The surface this binder covers is a shallow, mixed patch of the target, CDP-alcohol phosphatidyltransferase. Two strands and a short loop form its floor, another loop lies along one edge, and a long, mostly loop-built segment near the end of the chain supplies much of the rest. The patch offers greasy side chains, charges of both signs and exposed backbone, so a binder has several kinds of chemistry to satisfy at once. The sequence used may be a single domain of the full protein.

Target sequence: MRSVLKLELEEARVMIEAAKEASQRVNALESICVVDDGGYVVALERMNGGRITGPEIAIAKAFTAAGHKRSTHLFNQPGGPASPTGEAFGIHVMLPGKFAIFVGGFPVVVNGEVVGGIGISGGNGEQDTAVGTAALAALQEHLGSAYEVLTDADIKK

The binder was a small helical protein of 85 residues, a minibinder.

Starting binder sequence: HNAEITEHHLLQYAAQALFQNEDYDLDEGVEILFDAMEELAEEYDYEYDKQEIAKLAYFRYQYYYNNGYYEAAEAFYKFAEELEQ

This is the structural model for those sequences.
């Protein structure tokens, strides 16, 4: 058995507030979800005017990133495991409504460990990535120098 | 003094540079990391703490290794070792 860091409501709120600020800067109307390392929703917000499908997609993106410990755009990109030629093609239907394979889900990684996930839905891929990156940067600022928050949000494979 | 960047920003920038390269050997990977870190540090006139950078780089190594980014993991591990010399 081992001890782990737990993502809590305060961290989720910090990320969501920064995500909403970044959404305004990039002119996107977002739904933002933060889940813990078990994939359970800690916080979810839909910006006014955001798509009504946004919350469910944001939850799926956050859940997927936390569970598979990597950003969701890495699944269906050309050559990715969920692409039409990938070994895991169809993985998104094995957990219907819960597994997202396109851009907007990002693992929350603290001191090298995935403590949760954040899902951003409502913009294009570039907008959702910018919003997720800003949220993780705000978490880094909030936690201070004792912690390392990293992101794979802009990794392309 | 309020720094505009920190060691965390330097490592994130170095990671971005590394992952923009599709093909590198270990020595090339380590060079990419040092070049990117030094570029950003020089731009901001920031004197980073080598031991702090090495500590943070070992955390990135852990994440990359455990999630199948083996080339990046090896590059960050050697990068951290060189900083500790």
């Amino acid at each position: 058995m081992r001890s782990v860091l737990k993502l809590e409501l305060e961290e989720a709120r910090v990320m969501i507030e920064a995500a909403k600020e970044a959404s305004q800067r990039v002119n996107a109307l977002e739904s933002i979800c933060v889940v813990d390392d078990g994939g359970y929703v800690v916080a979810l917000e839909r910006m006014n005017g955001g798509r009504i499908t946004g919350p469910e997609i944001a939850i799926a993106k956050a859940f997927t990133a936390a569970g598979h410990k990597r950003s969701t755009h890495l699944f269906n990109q050309p050559g990715g495991p969920a692409s039409p030629t990938g070994e895991a093609f169809g993985i998104h239907v094995m957990l219907p409504g819960k597994f997202a394979i396109f851009v907007g889900g990002f693992p929350v990684v603290v001191n090298g460990e995935v403590v949760g996930g954040i899902g951003i839905s409502g913009g294009n891929g570039e907008q959702d990535t910018a919003v997720g990156t800003a949220a993780l940067a705000a978490l880094q600022e909030h936690l201070g120098s004792a912690y390392e928050v990293l992101t794979d949000a802009d990794i392309k494979k | 003094h309020n720094a505009e960047i920190t060691e965390h920003h330097l490592l994130q920038y170095a990671a971005q540079a590394l992952f923009q390269n599709e093909d590198y050997d270990l020595d090339e990977g380590v060079e990419i990391l040092f070049d990117a870190m030094e570029e950003l540090a020089e731009e901001y006139d920031y004197e980073y703490d080598k031991q702090e950078i090495a500590k943070l780089a070992y955390f990135r190594y852990q994440y990359y290794y455990n999630n199948g980014y083996y080339e990046a993991a090896e590059a960050f591990y050697k990068f951290a070792e060189e900083l500790e010399q």

Structures and outcomes alike were computed, not measured, so experiments might show different effects on binding from those described here.

In the starting design, two binder helices and one loop met the target. On helix 1, His8 hydrogen-bonded to target Gln140 and Glu148, and Phe19 packed against target Ile155. On helix 3, Tyr63 sat at the center, packed among target Val109, Gly112, Val114 and Leu150. Nearby, Arg60 formed a salt bridge with target Glu148, and Phe59 lay against target Asn111. In a binder loop, Tyr69 covered target Ile155 and Lys157. This was the first current lead, against which the next design was judged.

## Design 1: p.Phe59Leu with p.Tyr63Trp

For binding to the target, p.Phe59Leu with p.Tyr63Trp was predicted to be strongly detrimental, and the current lead stayed as it was. Both residues sit on helix 3 of the binder. Phe59 had packed on target Asn111. Tyr63 had filled the central patch while its side chain hydrogen-bonded to the backbone of target Lys69 and to target Asp152. With Leu59 and Trp63, the model gave no placement firm enough to read contacts from. One inference is that Trp63, lacking a hydroxyl, could not replace Tyr63's polar contacts, though Leu59 may share the blame.

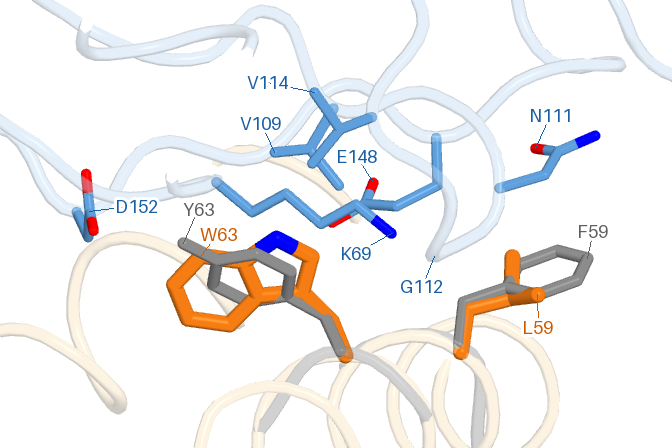
Binder edits p.Tyr63Trp and p.Phe59Leu near target Lys69, Val109, Asn111 and Asp152, with old side chains in gray, new ones in orange and target residues in blue. Only one of the repeated predictions is pictured each time, with dashes for its possible hydrogen bonds; the text follows the consensus of the predictions, so the two can differ.

## Design 2: p.Leu56Glu with p.Arg60Ile

Variant p.Leu56Glu with p.Arg60Ile behaved in the model as a badly compromised binder, so neither edit was kept. One helical turn apart on helix 3, both positions face target Glu148. Leu56 had packed on it, and Arg60 had paired with its charge while also packing on target Leu150. The edits put a negative charge at 56 and removed the positive one at 60. The probable reason is electrostatic: Glu56 would repel Glu148, and Ile60 could no longer offset that charge. The new contacts themselves could not be modelled reliably.

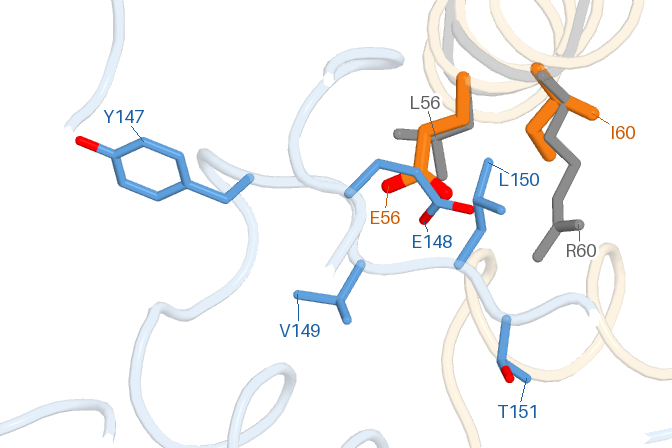
Binder edits p.Arg60Ile and p.Leu56Glu beside target Glu148, Leu150 and Thr151.

## Design 3: p.Lys55Arg with p.Tyr69Trp

The interaction made by the p.Lys55Arg and p.Tyr69Trp variant was predicted to gain a great deal of strength over the current lead, and it became the new lead. On helix 3, Lys55 had made no steady contact with the target; Arg55 hydrogen-bonded through its side chain to the backbone of target Ser145 and Ala146. In the loop, Tyr69 had packed on target Ile155 and Lys157. Trp69 kept Ile155, added target Arg70 and Leu74, and hydrogen-bonded to the backbone of Lys157. The larger aromatic surface of Trp plausibly helped, as did Arg55's new bonds, but the edits were not separated.

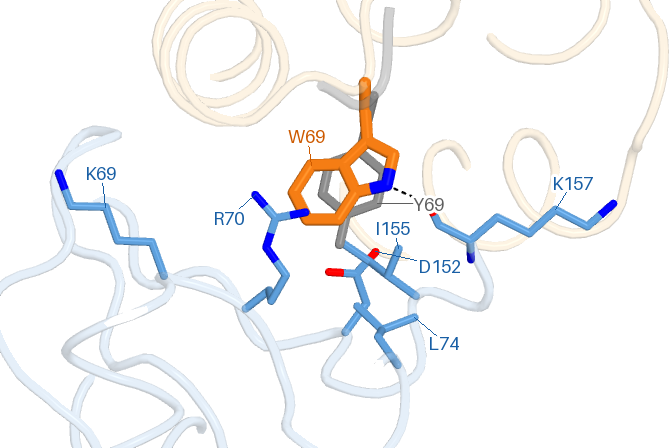
Binder edit p.Tyr69Trp among target Arg70, Leu74, Ile155 and Lys157.

## Design 4: p.Glu52Gln with p.Arg55Phe

The p.Glu52Gln and p.Arg55Phe variant, modelled in complex with the target, was seemingly a much weaker binder, and the current lead held. Glu52, on helix 3, had only grazed target Ser145. Arg55 had been holding the backbone of Ser145 and Ala146. Phe55 has no polar group with which to make those hydrogen bonds, which is a likely part of the loss. Gln52 removed a charge at the rim, and its share is unknown because the variant's interface was not predicted with any certainty.

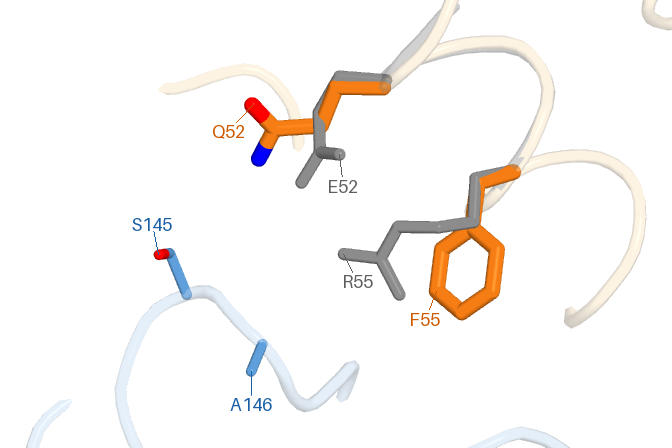
Binder edits p.Arg55Phe and p.Glu52Gln near target Ser145 and Ala146.

## Design 5: p.Glu22Asp with p.Phe59Tyr

If p.Glu22Asp and p.Phe59Tyr were made, binding of this binder to the target would probably be untouched; the pair was not carried forward. Glu22 lies in a binder loop, where it lightly touched target Lys157, and the shorter Asp22 did the same. On helix 3, Phe59 had packed on target Asn111 and Glu148, and Tyr59 packed on both as well. Retaining the aromatic ring at 59 and the negative charge at 22 probably explains why so little changed.

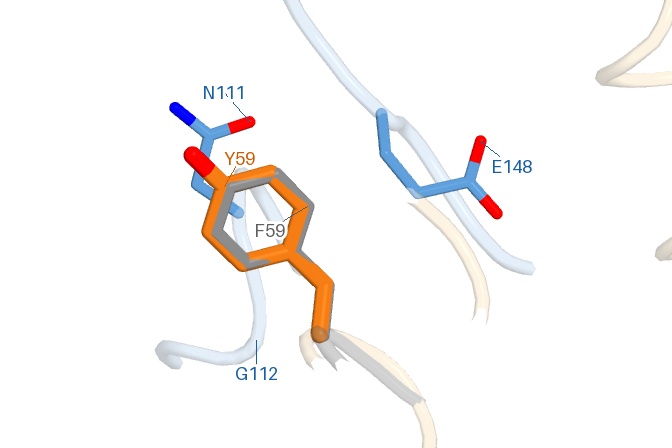
Binder edit p.Phe59Tyr beside target Asn111, Gly112 and Glu148.

## Design 6: p.Gln12Arg with p.Gln62His

For binding to the target, p.Gln12Arg with p.Gln62His was predicted to be detrimental, and the current lead remained. On helix 1, Gln12 had packed on target Thr151; Arg12 made only slight contact with Thr151 and Asp154. On helix 3, Gln62 had skimmed target Asn111, Gly112 and Glu113, while His62 reached only Gly112. Elsewhere, binder Asn67 gained side-chain hydrogen bonds to Arg70 and to the backbone of Lys69, but Trp69 lost its bond to the backbone of Lys157. The weaker packing at 12 may have contributed.

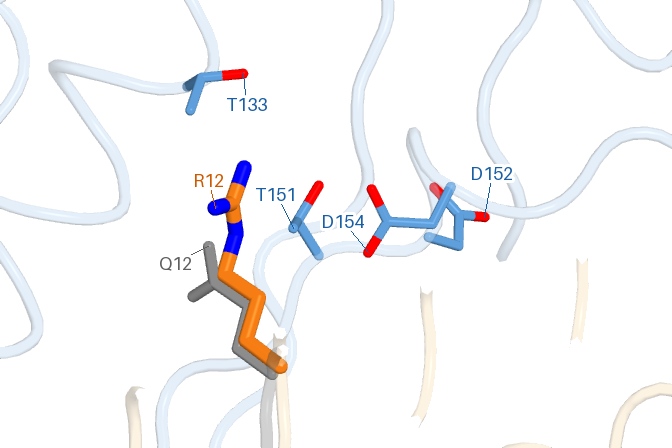
Binder edit p.Gln12Arg near target Thr151, Asp152 and Asp154.

## Design 7: p.Gln12Asn with p.Asn67Asp

Variant p.Gln12Asn with p.Asn67Asp behaved as a severely compromised binder in the predictions, leaving the current lead in place. Gln12 had packed on target Thr151, and Asn12 is shorter, so it may reach less far. At the end of helix 3, Asn67 had packed on target Lys69 and hydrogen-bonded to Arg70 through its own backbone. Asp67 put a negative charge beside two positive target residues, which might have been expected to help. The contacts do not explain why the pair fared so badly, since no dependable interface was predicted.

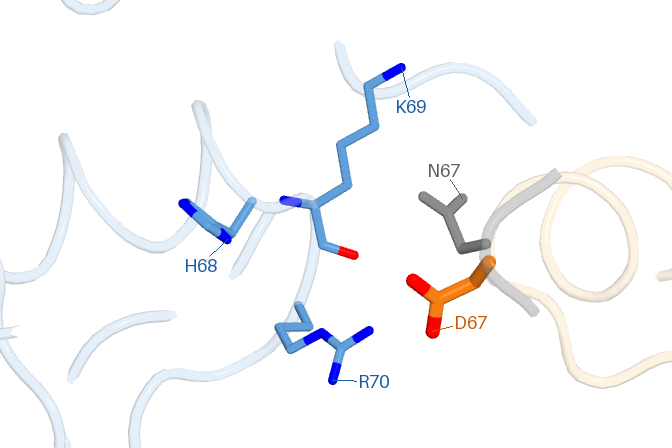
Binder edit p.Asn67Asp near target His68, Lys69 and Arg70.

## Design 8: p.Phe19Leu with p.Asn67Gln

The interaction made by the p.Phe19Leu and p.Asn67Gln variant was predicted to lose much of its strength against the current lead, which was retained. On helix 1, Leu19 still packed on target Ile155, as Phe19 had. Gln67 kept the backbone bond to target Arg70 and added side-chain bonds to Arg70 and to the backbone of Lys69. Meanwhile, Trp69 lost its packing on Arg70 and Ile155, and Arg55 lost its bond to the backbone of Ala146. It may be that the longer Gln67 side chain disturbed neighboring Trp69, making its own new bonds a poor trade.

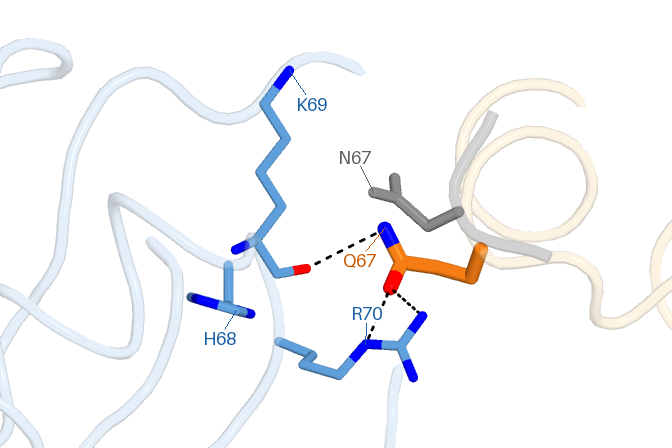
Binder edit p.Asn67Gln beside target His68, Lys69 and Arg70.

## Design 9: p.Arg55Ser with p.Arg60Trp

The p.Arg55Ser and p.Arg60Trp variant, modelled in complex with the target, was seemingly a far weaker binder, and neither edit was adopted. Both replaced a positive side chain on helix 3. Arg55 had bonded to the backbone of target Ser145 and Ala146, and Arg60 had joined a salt bridge with Glu148 and packing on Leu150. Ser55 is much shorter, and Trp60 carries no charge to pair with Glu148. Losing both positive charges is a reasonable explanation, although the variant's own contacts remained unclear.

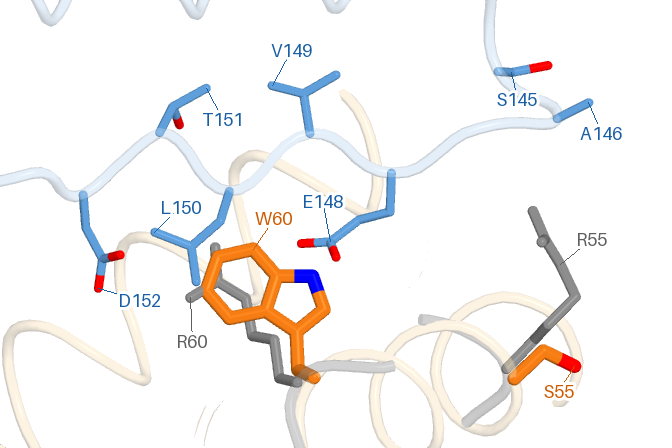
Binder edits p.Arg60Trp and p.Arg55Ser near target Ser145, Ala146, Glu148 and Leu150.

## Design 10: p.Glu22Asp with p.Phe59Asp

If p.Glu22Asp and p.Phe59Asp were made, binding of this binder to the target would probably be heavily compromised, so the current lead did not change. Glu22 had only brushed target Lys157, and p.Glu22Asp had already appeared in a pair that left predicted binding about level. Suspicion therefore falls on position 59, where Phe59 had packed on target Asn111 and Glu148. Asp59 would replace an aromatic ring with a negative charge near Glu148, a likely source of repulsion. No trustworthy contacts were available to confirm it.

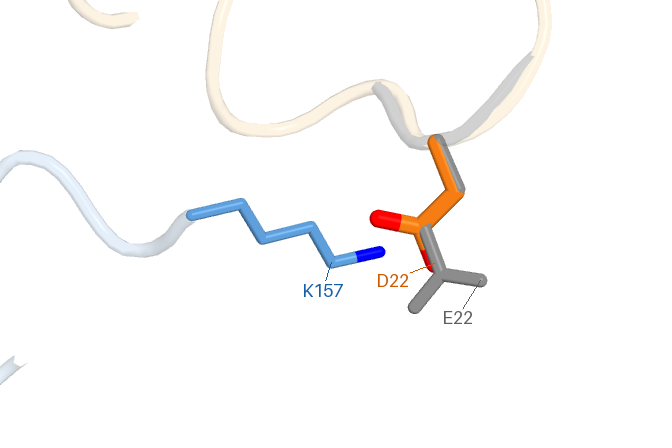
Binder edit p.Glu22Asp beside target Lys157.

## Design 11: p.Gln12Tyr with p.Glu52Thr

For binding to the target, p.Gln12Tyr with p.Glu52Thr was predicted to be detrimental, and the current lead carried on. Tyr12 still packed on target Thr151, as Gln12 had. Thr52 gave up the light touch that Glu52 had made on target Ser145. Nearby, His8 lost a side-chain hydrogen bond to the backbone of Ser145. That lost bond may account for some of the decline, but the contacts do not show which edit caused it.

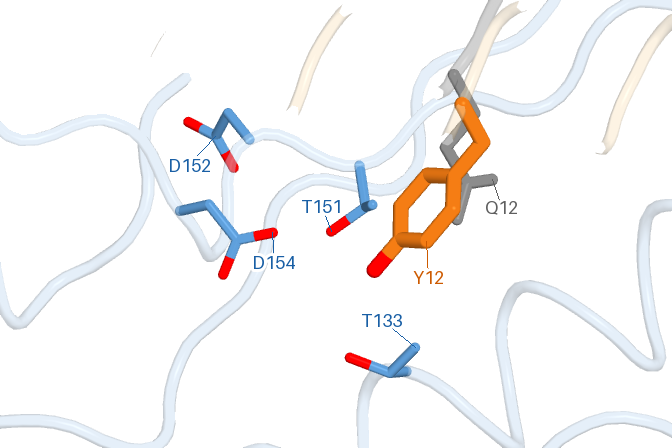
Binder edit p.Gln12Tyr near target Thr151, Asp152 and Asp154.

## Design 12: p.Glu22Leu with p.Tyr63Ile

Variant p.Glu22Leu with p.Tyr63Ile behaved in the model as a greatly compromised binder, and it was set aside. Tyr63 had packed on target Val109, Gly112, Val114 and Leu150 while its side chain bonded to the backbone of Lys69. Ile63 is greasy enough for the packing but has neither an aromatic ring nor a polar group, which probably hurt. Leu22 also removed a negative charge near target Lys157, so the loss cannot be pinned on one position. The altered interface could not be predicted reliably.

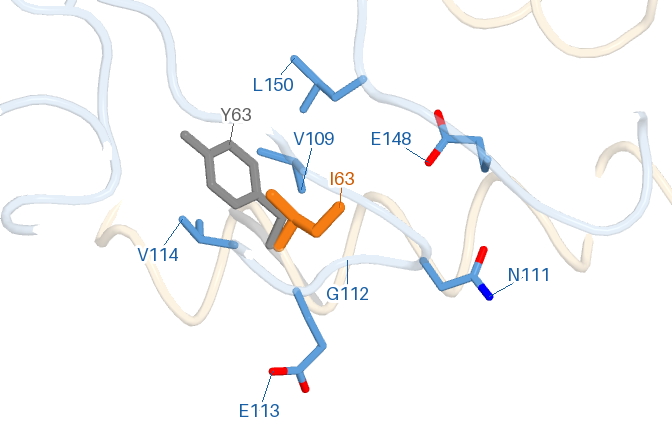
Binder edit p.Tyr63Ile among target Val109, Gly112, Val114 and Leu150.

## Design 13: p.Glu22Gln with p.Glu52Val

The interaction made by the p.Glu22Gln and p.Glu52Val variant was predicted to lose a great deal of strength against the current lead, which again stood. Gln22 still lightly touched target Lys157, but Val52 lost contact with Ser145. Tyr64 gained a hydrogen bond to target Asp152, and Asn67 gained bonds to Arg70 and the backbone of Lys69. Against these, His8 lost its bond to the backbone of Ser145, and Trp69 lost both its packing on Ile155 and its bond to the backbone of Lys157. Weaker anchoring by Trp69 is a plausible reason for the drop.

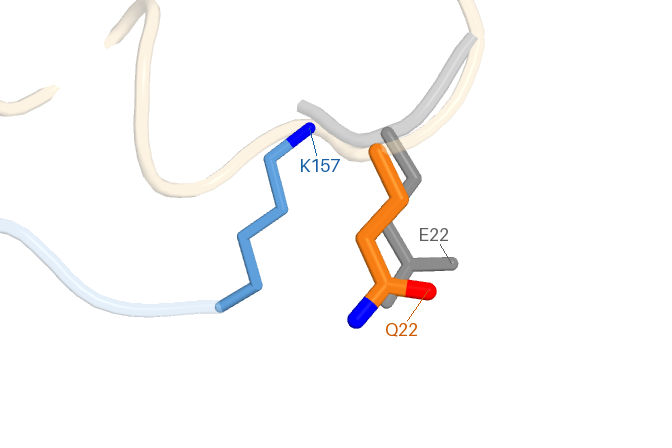
Binder edit p.Glu22Gln beside target Lys157.

## Design 14: p.Leu56Asn with p.Phe59Tyr

The p.Leu56Asn and p.Phe59Tyr variant, modelled in complex with the target, was seemingly a stronger binder, and it became the current lead. Leu56 had only packed on target Glu148; Asn56 packed there and hydrogen-bonded to it. Tyr59 kept its packing on Asn111 but not on Glu148. His8 gained contact with target Thr151, and Asn21 gained a backbone bond to Lys157, while Arg60's salt bridge with Glu148 and two bonds to the target's backbone, from His8 and Arg55, were lost. Since p.Phe59Tyr had earlier appeared in a roughly neutral pair, Asn56's polar match to Glu148 is the likelier source of the gain, though it was never tested alone.

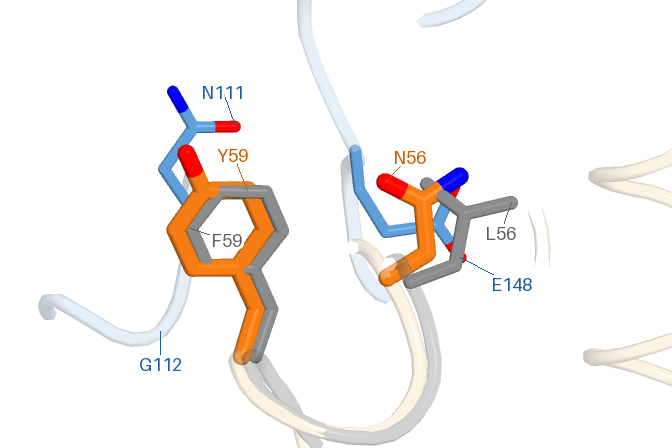
Binder edits p.Phe59Tyr and p.Leu56Asn near target Asn111, Gly112 and Glu148.

## Design 15: p.Gln20Asp with p.Gln62Lys

If p.Gln20Asp and p.Gln62Lys were made, binding of this binder to the target would probably be untouched, and the lead was not replaced. Residue 20, on helix 1, made no steady contact with the target before or after. Gln62 had grazed target Asn111 and Gly112; Lys62 packed on Gly112 and Glu113 and formed a salt bridge with Glu113. That extra bridge brought no predicted gain, perhaps because a charge pair at an exposed rim adds little.

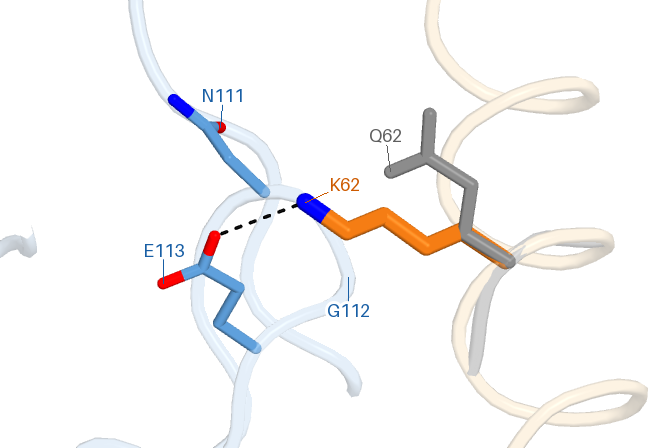
Binder edit p.Gln62Lys beside target Asn111, Gly112 and Glu113.

## Design 16: p.His8Phe with p.Asn21Asp

For binding to the target, p.His8Phe with p.Asn21Asp was predicted to be strongly detrimental, so the lead kept its His8 and Asn21. His8 had hydrogen-bonded to target Gln140, Glu148 and Thr151 while packing on all three. Phe8 could still pack but could not form those hydrogen bonds, a likely cause of the loss. Asn21 had bonded to target Lys157 through its backbone, and the effect of Asp21 there is uncertain because the variant's pose was not well defined.

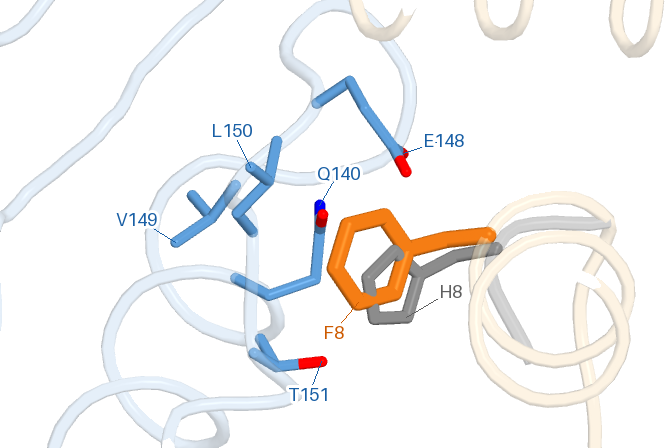
Binder edit p.His8Phe near target Gln140, Glu148, Leu150 and Thr151.

## The finished design

The overall best was the design carrying p.Lys55Arg, p.Tyr69Trp, p.Leu56Asn and p.Phe59Tyr, predicted to bind far better than the start.

Final binder sequence: HNAEITEHHLLQYAAQALFQNEDYDLDEGVEILFDAMEELAEEYDYEYDKQEIARNAYYRYQYYYNNGWYEAAEAFYKFAEELEQ

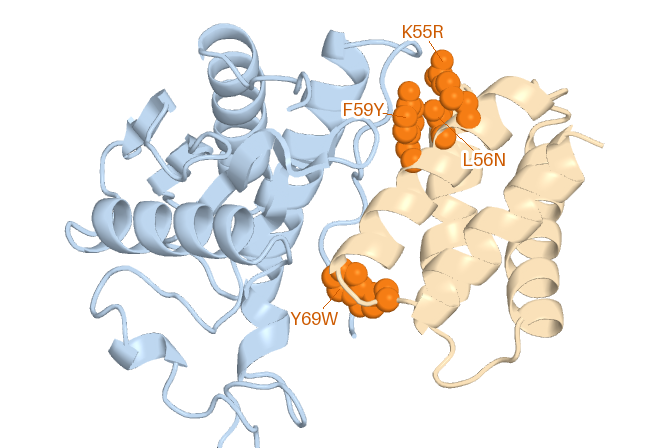
The whole final complex, with the target in pale blue, the binder in pale orange and the side chains that differ from the start as orange spheres.

## What this target wants from a binder

The predictions favored an aromatic, partly polar core on helix 3. Tyr63 served best among the central target residues Val109, Gly112, Val114 and Leu150; pairs containing Trp63 or Ile63 both fell far behind. Position 59 accepted Phe or Tyr against target Asn111, while pairs with Leu59 or Asp59 did badly.

Around target Glu148, the predictions favored side chains that can hydrogen-bond or carry positive charge. His8 and Asn56 both bonded to it, and Arg60 was worth keeping: it ended in a salt bridge with target Asp152, and pairs that replaced it with Ile or Trp failed. A negative charge at 56 is best avoided. Arg55 suited the exposed backbone at target Ser145, where pairs with Phe or Ser lost heavily.

At the other end, a broad aromatic at 69 was favored, with Trp69 covering target Arg70, Leu74 and Lys157. Asn67 beside it looked sensitive, since pairs with Asp or Gln both fared far worse, even though Gln67 gained bonds. Gln12 was also best left alone near target Thr151, although its replacements were always tested with a second edit. At the rim, positions 20 and 62 offered little: a new salt bridge there was not enough to improve predicted binding. The broader lesson is to protect the contacts that already anchor the interface, and to add polar groups where the target has an unmet partner.